Researcher: The target is a bacterial TrmH family RNA methyltransferase, with this sequence: MSRESGYLGIGVYNGKRTHNFGAIIRTARVFGADFVFSVGHRNPQEQSSIGAELTLPLFHFETIEAFIGSIPVNAQLVCVELATQAQDIRSYAHPSRAVYLLGPEDGALPSSILRRHDTLLLPGAHPLNLAMAATVVLYDRWFKGPQPLP

The starting minibinder is: SSDGVEVSVSIKKSEKGGKKSITVAIKLKEGDVELNMDFNFLQDKDKDKDKFRVIEVITSEKGPLTPEIKELQNKIMSMKDADSLLKYLESL

In silico complex, binder last:
């Protein structure tokens, strides 16, 4: 039995590719996330349909300020940048209550957010697509934490 | 709350293809600052309780959010089913 209830969210900032968001929702369900979110861009038809089928709540925030304001004080925001030097995920100790925000493939998270929060780098010769990055982050978190017995 | 945050709630029930849903639209307003939260709930397929679980929440805002609105936002967005949300809103 976990001593504390978990809190695990994952989402994207200004993601414009609808099929990536659907894949993120599916991988979030695989690794036991409590919710998925988007900041900025939204595709309501795909989001609602996939969430209903996978029993996973979806949140949409118009601005990053609204998103930040929604994070509980006892949860930590962890940023993931696909092409920027940051803390290597391989040695990262994930917070027990975490919300992961993925930066867009063709842009960056706001620098003010990156300076105030842990930022992970997924090492590799080339940047991963968003859904693959989400899967790597969630698997790494699962691997390093308490795991349900098969 | 008595803090001058105005709370408006609109509820719409619908049925499409045999599936029941509830939309709860919440507006928090303090002066020129607004936060809108549209909750979409779907009937749980577990038929023994008639529960409506959250499937989507959409937010939009006008102006910089105040601490009072952020506190209400945090509490409102922690609700995972329609009964819990509506009971909390009635307590305001």
């Amino acid at each position: 039995m976990s001593r504390e209830s978990g809190y695990l969210g994952i989402g994207v900032y200004n993601g414009k590719r609808t099929h990536n968001f659907g894949a993120i929702i599916r991988t979030a369900r695989v690794f036991g996330a409590d919710f998925v979110f988007s900041v900025g861009h939204r595709n309501p038809q795909e989001q609602s349909s996939i969430g209903a089928e996978l029993t996973l709540p979806l949140f949409h925030f118009e601005t990053i300020e609204a998103f930040i304001g929604s994070i509980p004080v006892n949860a930590q925001l962890v940023c993931v940048e696909l092409a920027t030097q940051a803390q290597d995920i391989r040695s990262y100790a994930h917070p027990s209550r975490a919300v992961y925000l993925l930066g867009p493939e063709d842009g960056a998270l706001p620098s003010s957010i990156l300076r105030r929060h842990d930022t992970l780098l997924l090492p590799g010769a080339h940047p991963l697509n968003l859904a693959m990055a989400a899967t790597v982050v969630l698997y790494d978190r699962w691997f390093k934490g308490p795991q349900p017995l098969p | 709350s008595s803090d001058g945050v105005e709370v408006s709630v609109s509820i719409k029930k619908s049925e499409k293809g045999g599936k029941k849903s509830i939309t709860v639209a919440i507006k928090l307003k303090e002066g020129d600052v607004e936060l809108n939260m549209d909750f979409n709930f779907l009937q749980d397929k577990d038929k023994d309780k008639d529960k409506f679980r959250v499937i989507e929440v959409i937010t939009s805002e006008k102006g910089p959010l105040t601490p009072e609105i952020k506190e209400l936002q945090n509490k409102i967005m922690s609700m995972k089913d329609a009964d819990s949300l509506l009971k909390y809103l009635e307590s305001l």

Modeller: All the structures and outcomes we discuss are computed, and none is measured.

Researcher: What does E61N+N74Q do to the binder?

Modeller: Predicted binding is much stronger, and this becomes the running best. On the binder's fourth strand, N61 keeps the hydrogen bond to target T63 but loses a backbone bond to target E62. On the binder's helix, N74 bonded to the backbone of target S70; the longer Q74 rests against that residue and bonds to the backbone of G69 and I71. Extra reach may help, as may removing a negative charge near E62, but neither substitution is isolated.

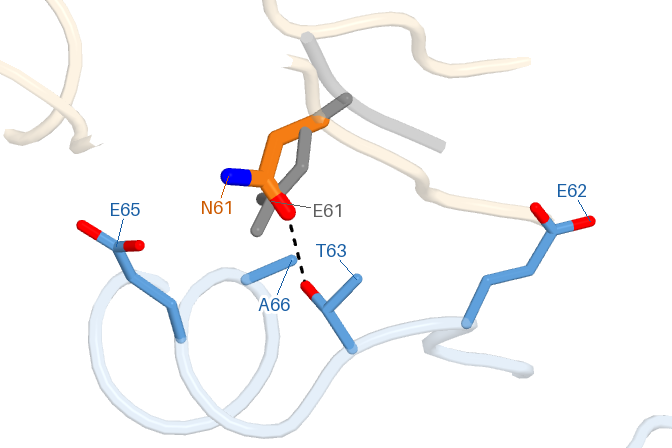
E61N near target E62, T63, E65 and A66, with the old side chain gray, the new one orange and target residues blue. Throughout, dashed lines are the polar contacts of just the one model drawn; only those that persist from model to model count as bonds in the text.

Researcher: And I55V, on that strand?

Modeller: Predicted binding is essentially unchanged, so I55 stays. Both residues touch target A52 and pair with the backbone of target L58, suggesting that the extra methyl group adds little.

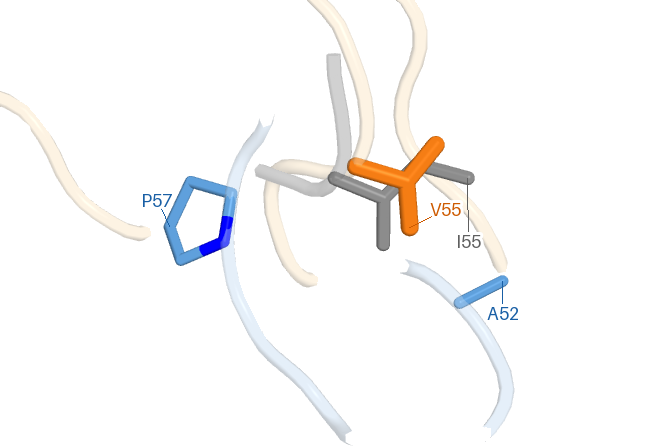
I55V beside target A52 and P57.

Researcher: What about Q73A, in the helix?

Modeller: Predicted affinity is far lower. Binder Q73 hydrogen-bonds to the backbone of target A66 and lies against G69 and S70. Alanine keeps none of this, and binder M77 also loses touch with target F59. The long amide probably anchors the two helices together.

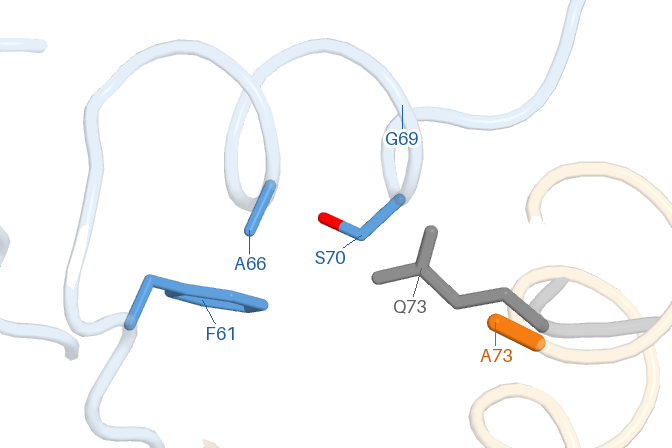
Q73A with target F61, A66, G69 and S70.

Researcher: How does S60P fare?

Modeller: It comes out far behind in the prediction. Binder S60 touched target E62, whereas proline makes no lasting contact, and the binder settles with different strand pairing. Proline lacks a backbone NH and restricts the chain, which likely distorts this strand.

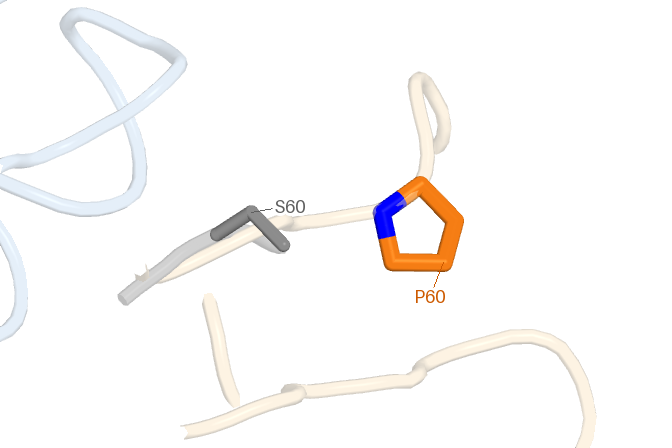
S60P, with the old binder laid onto the new pose and no target residue close enough to draw.

Researcher: What happens with I58L+L65A?

Modeller: Predicted binding is reduced. On the strand, binder I58 touched target R42 and H60, but leucine keeps only R42. In the following loop, binder L65 lay against target E65 and bonded to it through its backbone; alanine does neither. Either loss could be responsible.

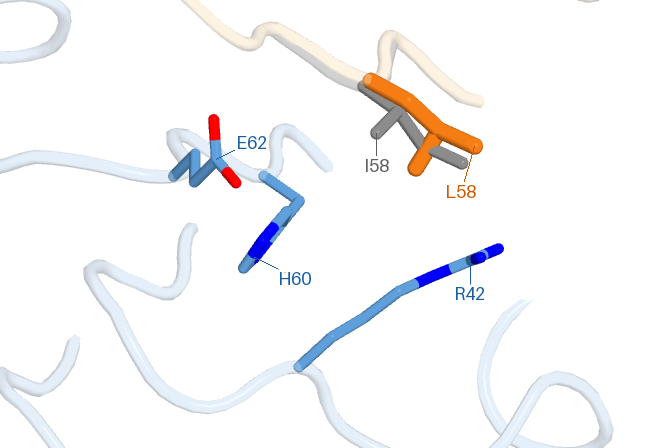
I58L near target R42, H60 and E62.

Researcher: And N61T?

Modeller: It is a poorer predicted binder. Threonine still hydrogen-bonds to target T63, though it now leans on target A66 instead. The contacts don't clearly explain the decline.

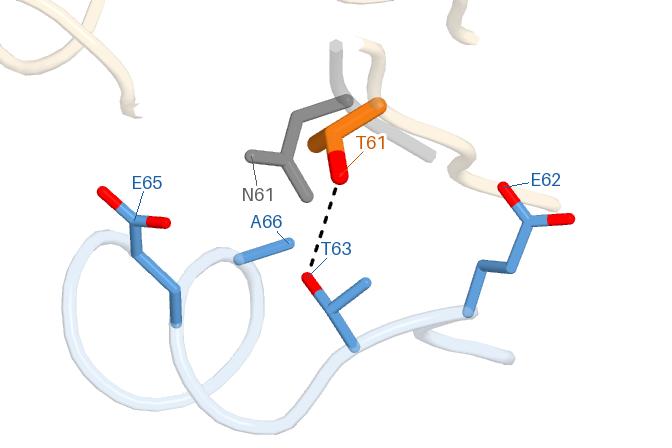
N61T among target E62, T63, E65 and A66.

Researcher: What does Q74Y give?

Modeller: Predicted binding is much weaker. The ring touches target P72, but the glutamine's bonds to the backbone of target G69 and I71 disappear, along with its S70 contact. The exposed backbone at this helix end seems to suit a flexible amide better than a bulky ring.

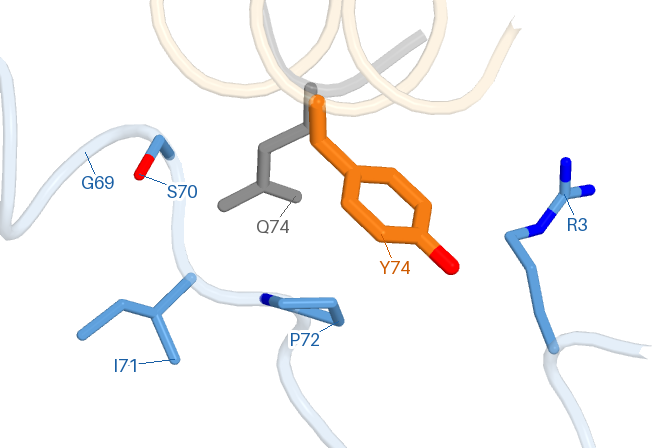
Q74Y with target R3, G69, S70, I71 and P72.

Researcher: How about E56L+Q74S?

Modeller: Predicted affinity falls sharply, and the binder has no reliable placement. Its strand residue E56 only grazed target Q47 and L58, while Q74 bonded to the target backbone. Serine may be too short to do that, though the leucine could share the blame.

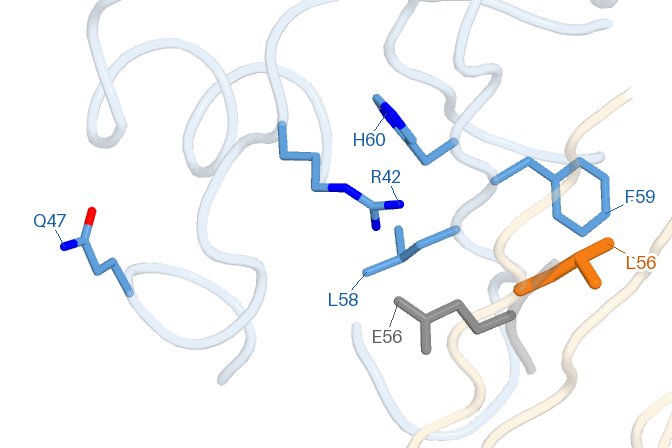
E56L near target R42, Q47, L58, F59 and H60.

Researcher: And L35P+L42Q, on the binder's third strand?

Modeller: This design comes out far behind in the prediction, with its position on the target uncertain. The leucines merely brushed target A66 and A52, respectively. I would infer damage to the binder's own fold, since proline disrupts strands and glutamine replaces a hydrophobic side chain.

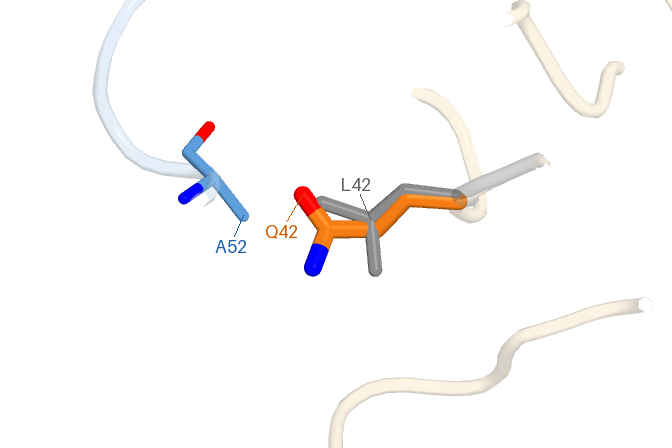
L42Q near target A52, with the variant laid onto the earlier design's pose.

Researcher: What comes of I58Y?

Modeller: Predicted binding is improved, making this the running best. Isoleucine touched target R42 and H60, and tyrosine keeps only H60. A flat ring may fit against histidine better, although the contacts alone don't account for the gain.

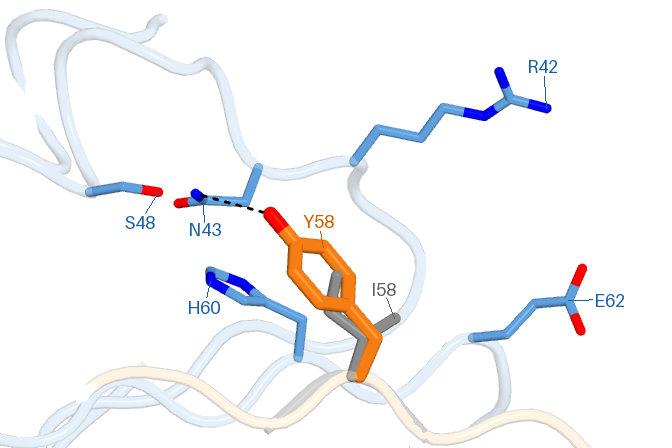
I58Y with target R42, N43, S48, H60 and E62.

Researcher: What about E56A+Y58F?

Modeller: Predicted affinity is about level, so neither is kept. In the running best, binder E56 now hydrogen-bonds to target S48 and H60, and Y58 lies against H60. With the substitutions, the strand slips by one residue. Binder A56 pairs with the backbone of target L58 and H60, and F58 with H60 and E62. Both touch target F59, and F58 also meets F61. This new arrangement may offset the lost interactions.

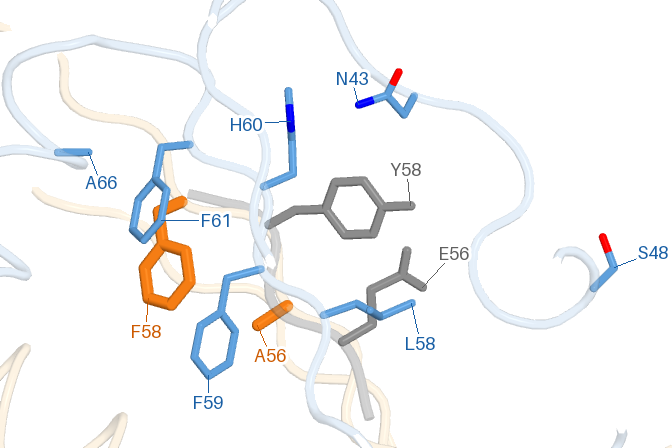
E56A+Y58F with target N43, S48, L58, F59, H60, F61 and A66.

Researcher: Does S2N matter?

Modeller: Predicted binding is much the same, and S2 stays. Neither residue in this binder loop makes lasting contact with the target.

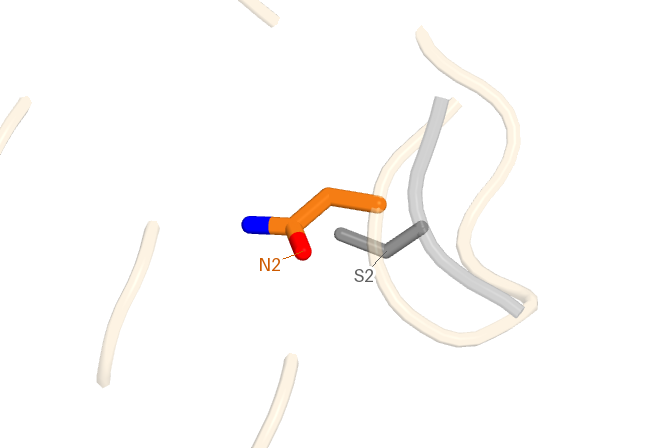
S2N, with no target residue close enough to draw.

Researcher: And N61L?

Modeller: It comes out about even in the prediction, so N61 remains. Leucine trades the hydrogen bond to target T63 for contact with target E65 and A66, while binder Y58 picks up target R42. That bond appears dispensable, especially as threonine kept it and still fell behind.

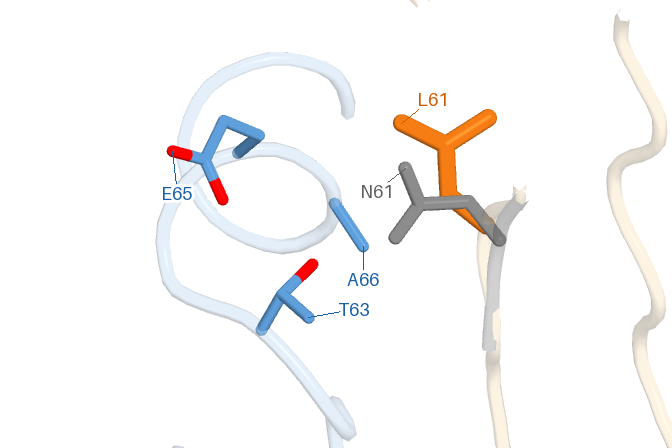
N61L beside target T63, E65 and A66.

Researcher: What does V57Y do, in the middle of the pairing strand?

Modeller: It makes a much poorer predicted binder. Like valine, tyrosine pairs with the backbone of target L58 and H60 and touches F59, so lost contacts don't explain it. The ring may be too large for the space.

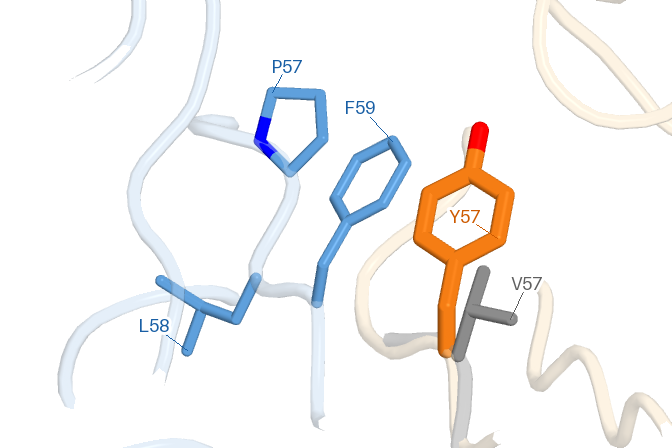
V57Y near target P57, L58 and F59.

Researcher: How does M77I+K80R fare?

Modeller: Predicted binding is stronger, and both join the running best. In the binder's helix, I77 keeps methionine's contacts with target F59 and F61 and adds S70. In the loop beyond, K80 had no regular partner, but R80 lies against target F59. Binder N61 also gains a hydrogen bond to target E65, and Q74 a contact with I71. Fuller cover of the aromatic patch may help, though the credit can't be divided.

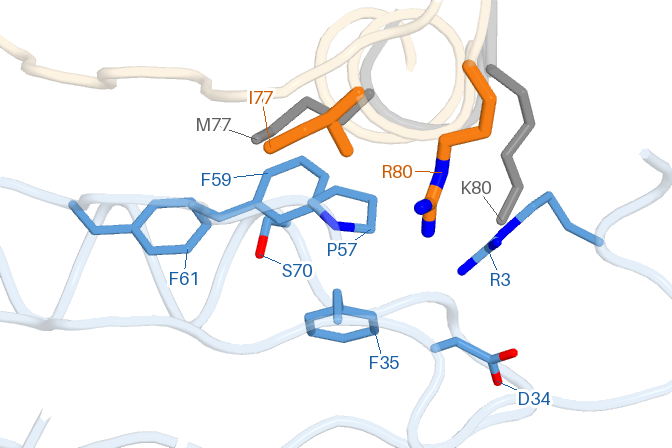
M77I+K80R with target R3, D34, F35, P57, F59, F61 and S70.

Researcher: And V54F+V57L?

Modeller: Predicted affinity is much lower. On the strand, binder F54 adds target F59 to valine's contact with P57, and L57 keeps its backbone pairing and F59 contact. Elsewhere the binder gains some contacts but loses those of N61 with target E65, K70 with G69 and Q74 with I71. Crowding around F59 is plausible, from either substitution.

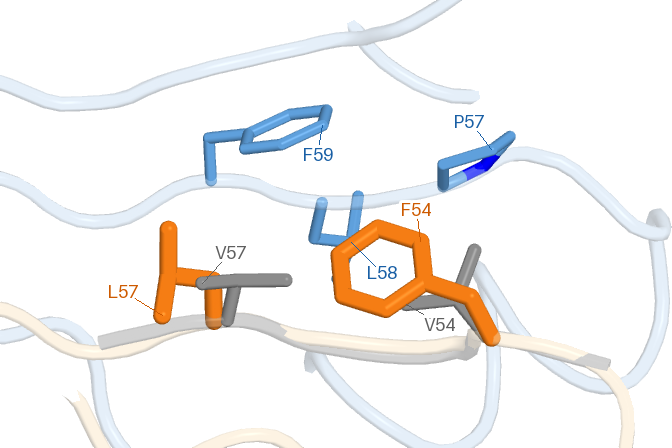
V54F+V57L beside target P57, L58 and F59.

Researcher: What about R53V+V57T?

Modeller: Predicted binding is weaker. Binder R53 bonded to the backbone of target A52 and touched T55, whereas valine only skims target L54. Binder E56 also loses its bonds to target S48 and H60. Threonine keeps the contacts of V57 but puts a polar group beside target F59. Either substitution could matter.

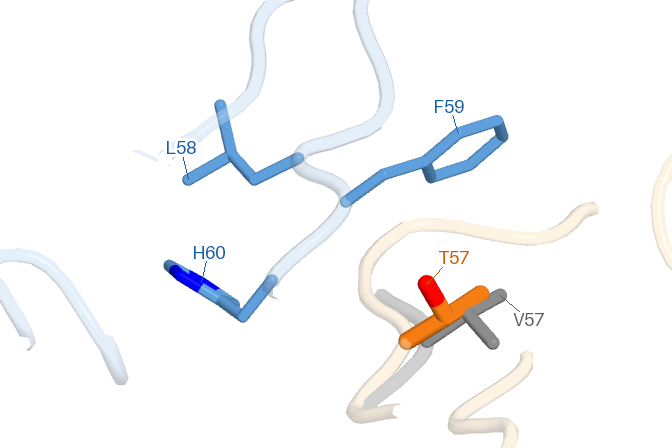
V57T near target L58, F59 and H60.

Researcher: Which design is best overall?

Modeller: The one carrying I58Y+E61N+N74Q+M77I+K80R. Its modelled interface is confident, and its predicted binding is far stronger than the starting design's: SSDGVEVSVSIKKSEKGGKKSITVAIKLKEGDVELNMDFNFLQDKDKDKDKFRVIEVYTSNKGPLTPEIKELQQKIISMRDADSLLKYLESL

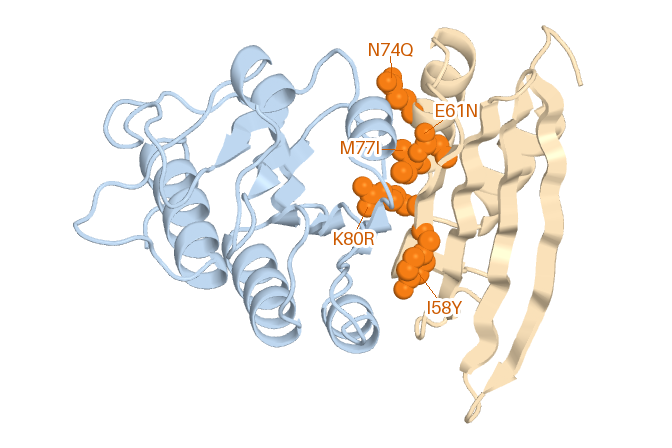
The whole final complex, with the target pale blue, the binder pale orange and side chains that differ from the start as orange spheres.

Researcher: So what does this target want from a binder?

Modeller: The predictions favor a strand whose backbone, at binder positions 55, 57 and 59, pairs with target L58, H60 and E62. They favor compact, hydrophobic valine at binder 57 against target F59, and tyrosine at 58 against target H60. Long amides at binder 73 and 74 suit the target backbone at A66, G69 and I71. Isoleucine at 77 and arginine at 80 are favored as a pair around target F59. Binder R53 and L65 look worth keeping, though neither was changed alone.

There is some freedom at binder 55, which takes isoleucine or valine, and at 61, which takes asparagine or leucine but does less well with threonine. The predictions argue against proline in the binder's strands, extra bulk at 57, trimming Q73 and placing a ring at 74.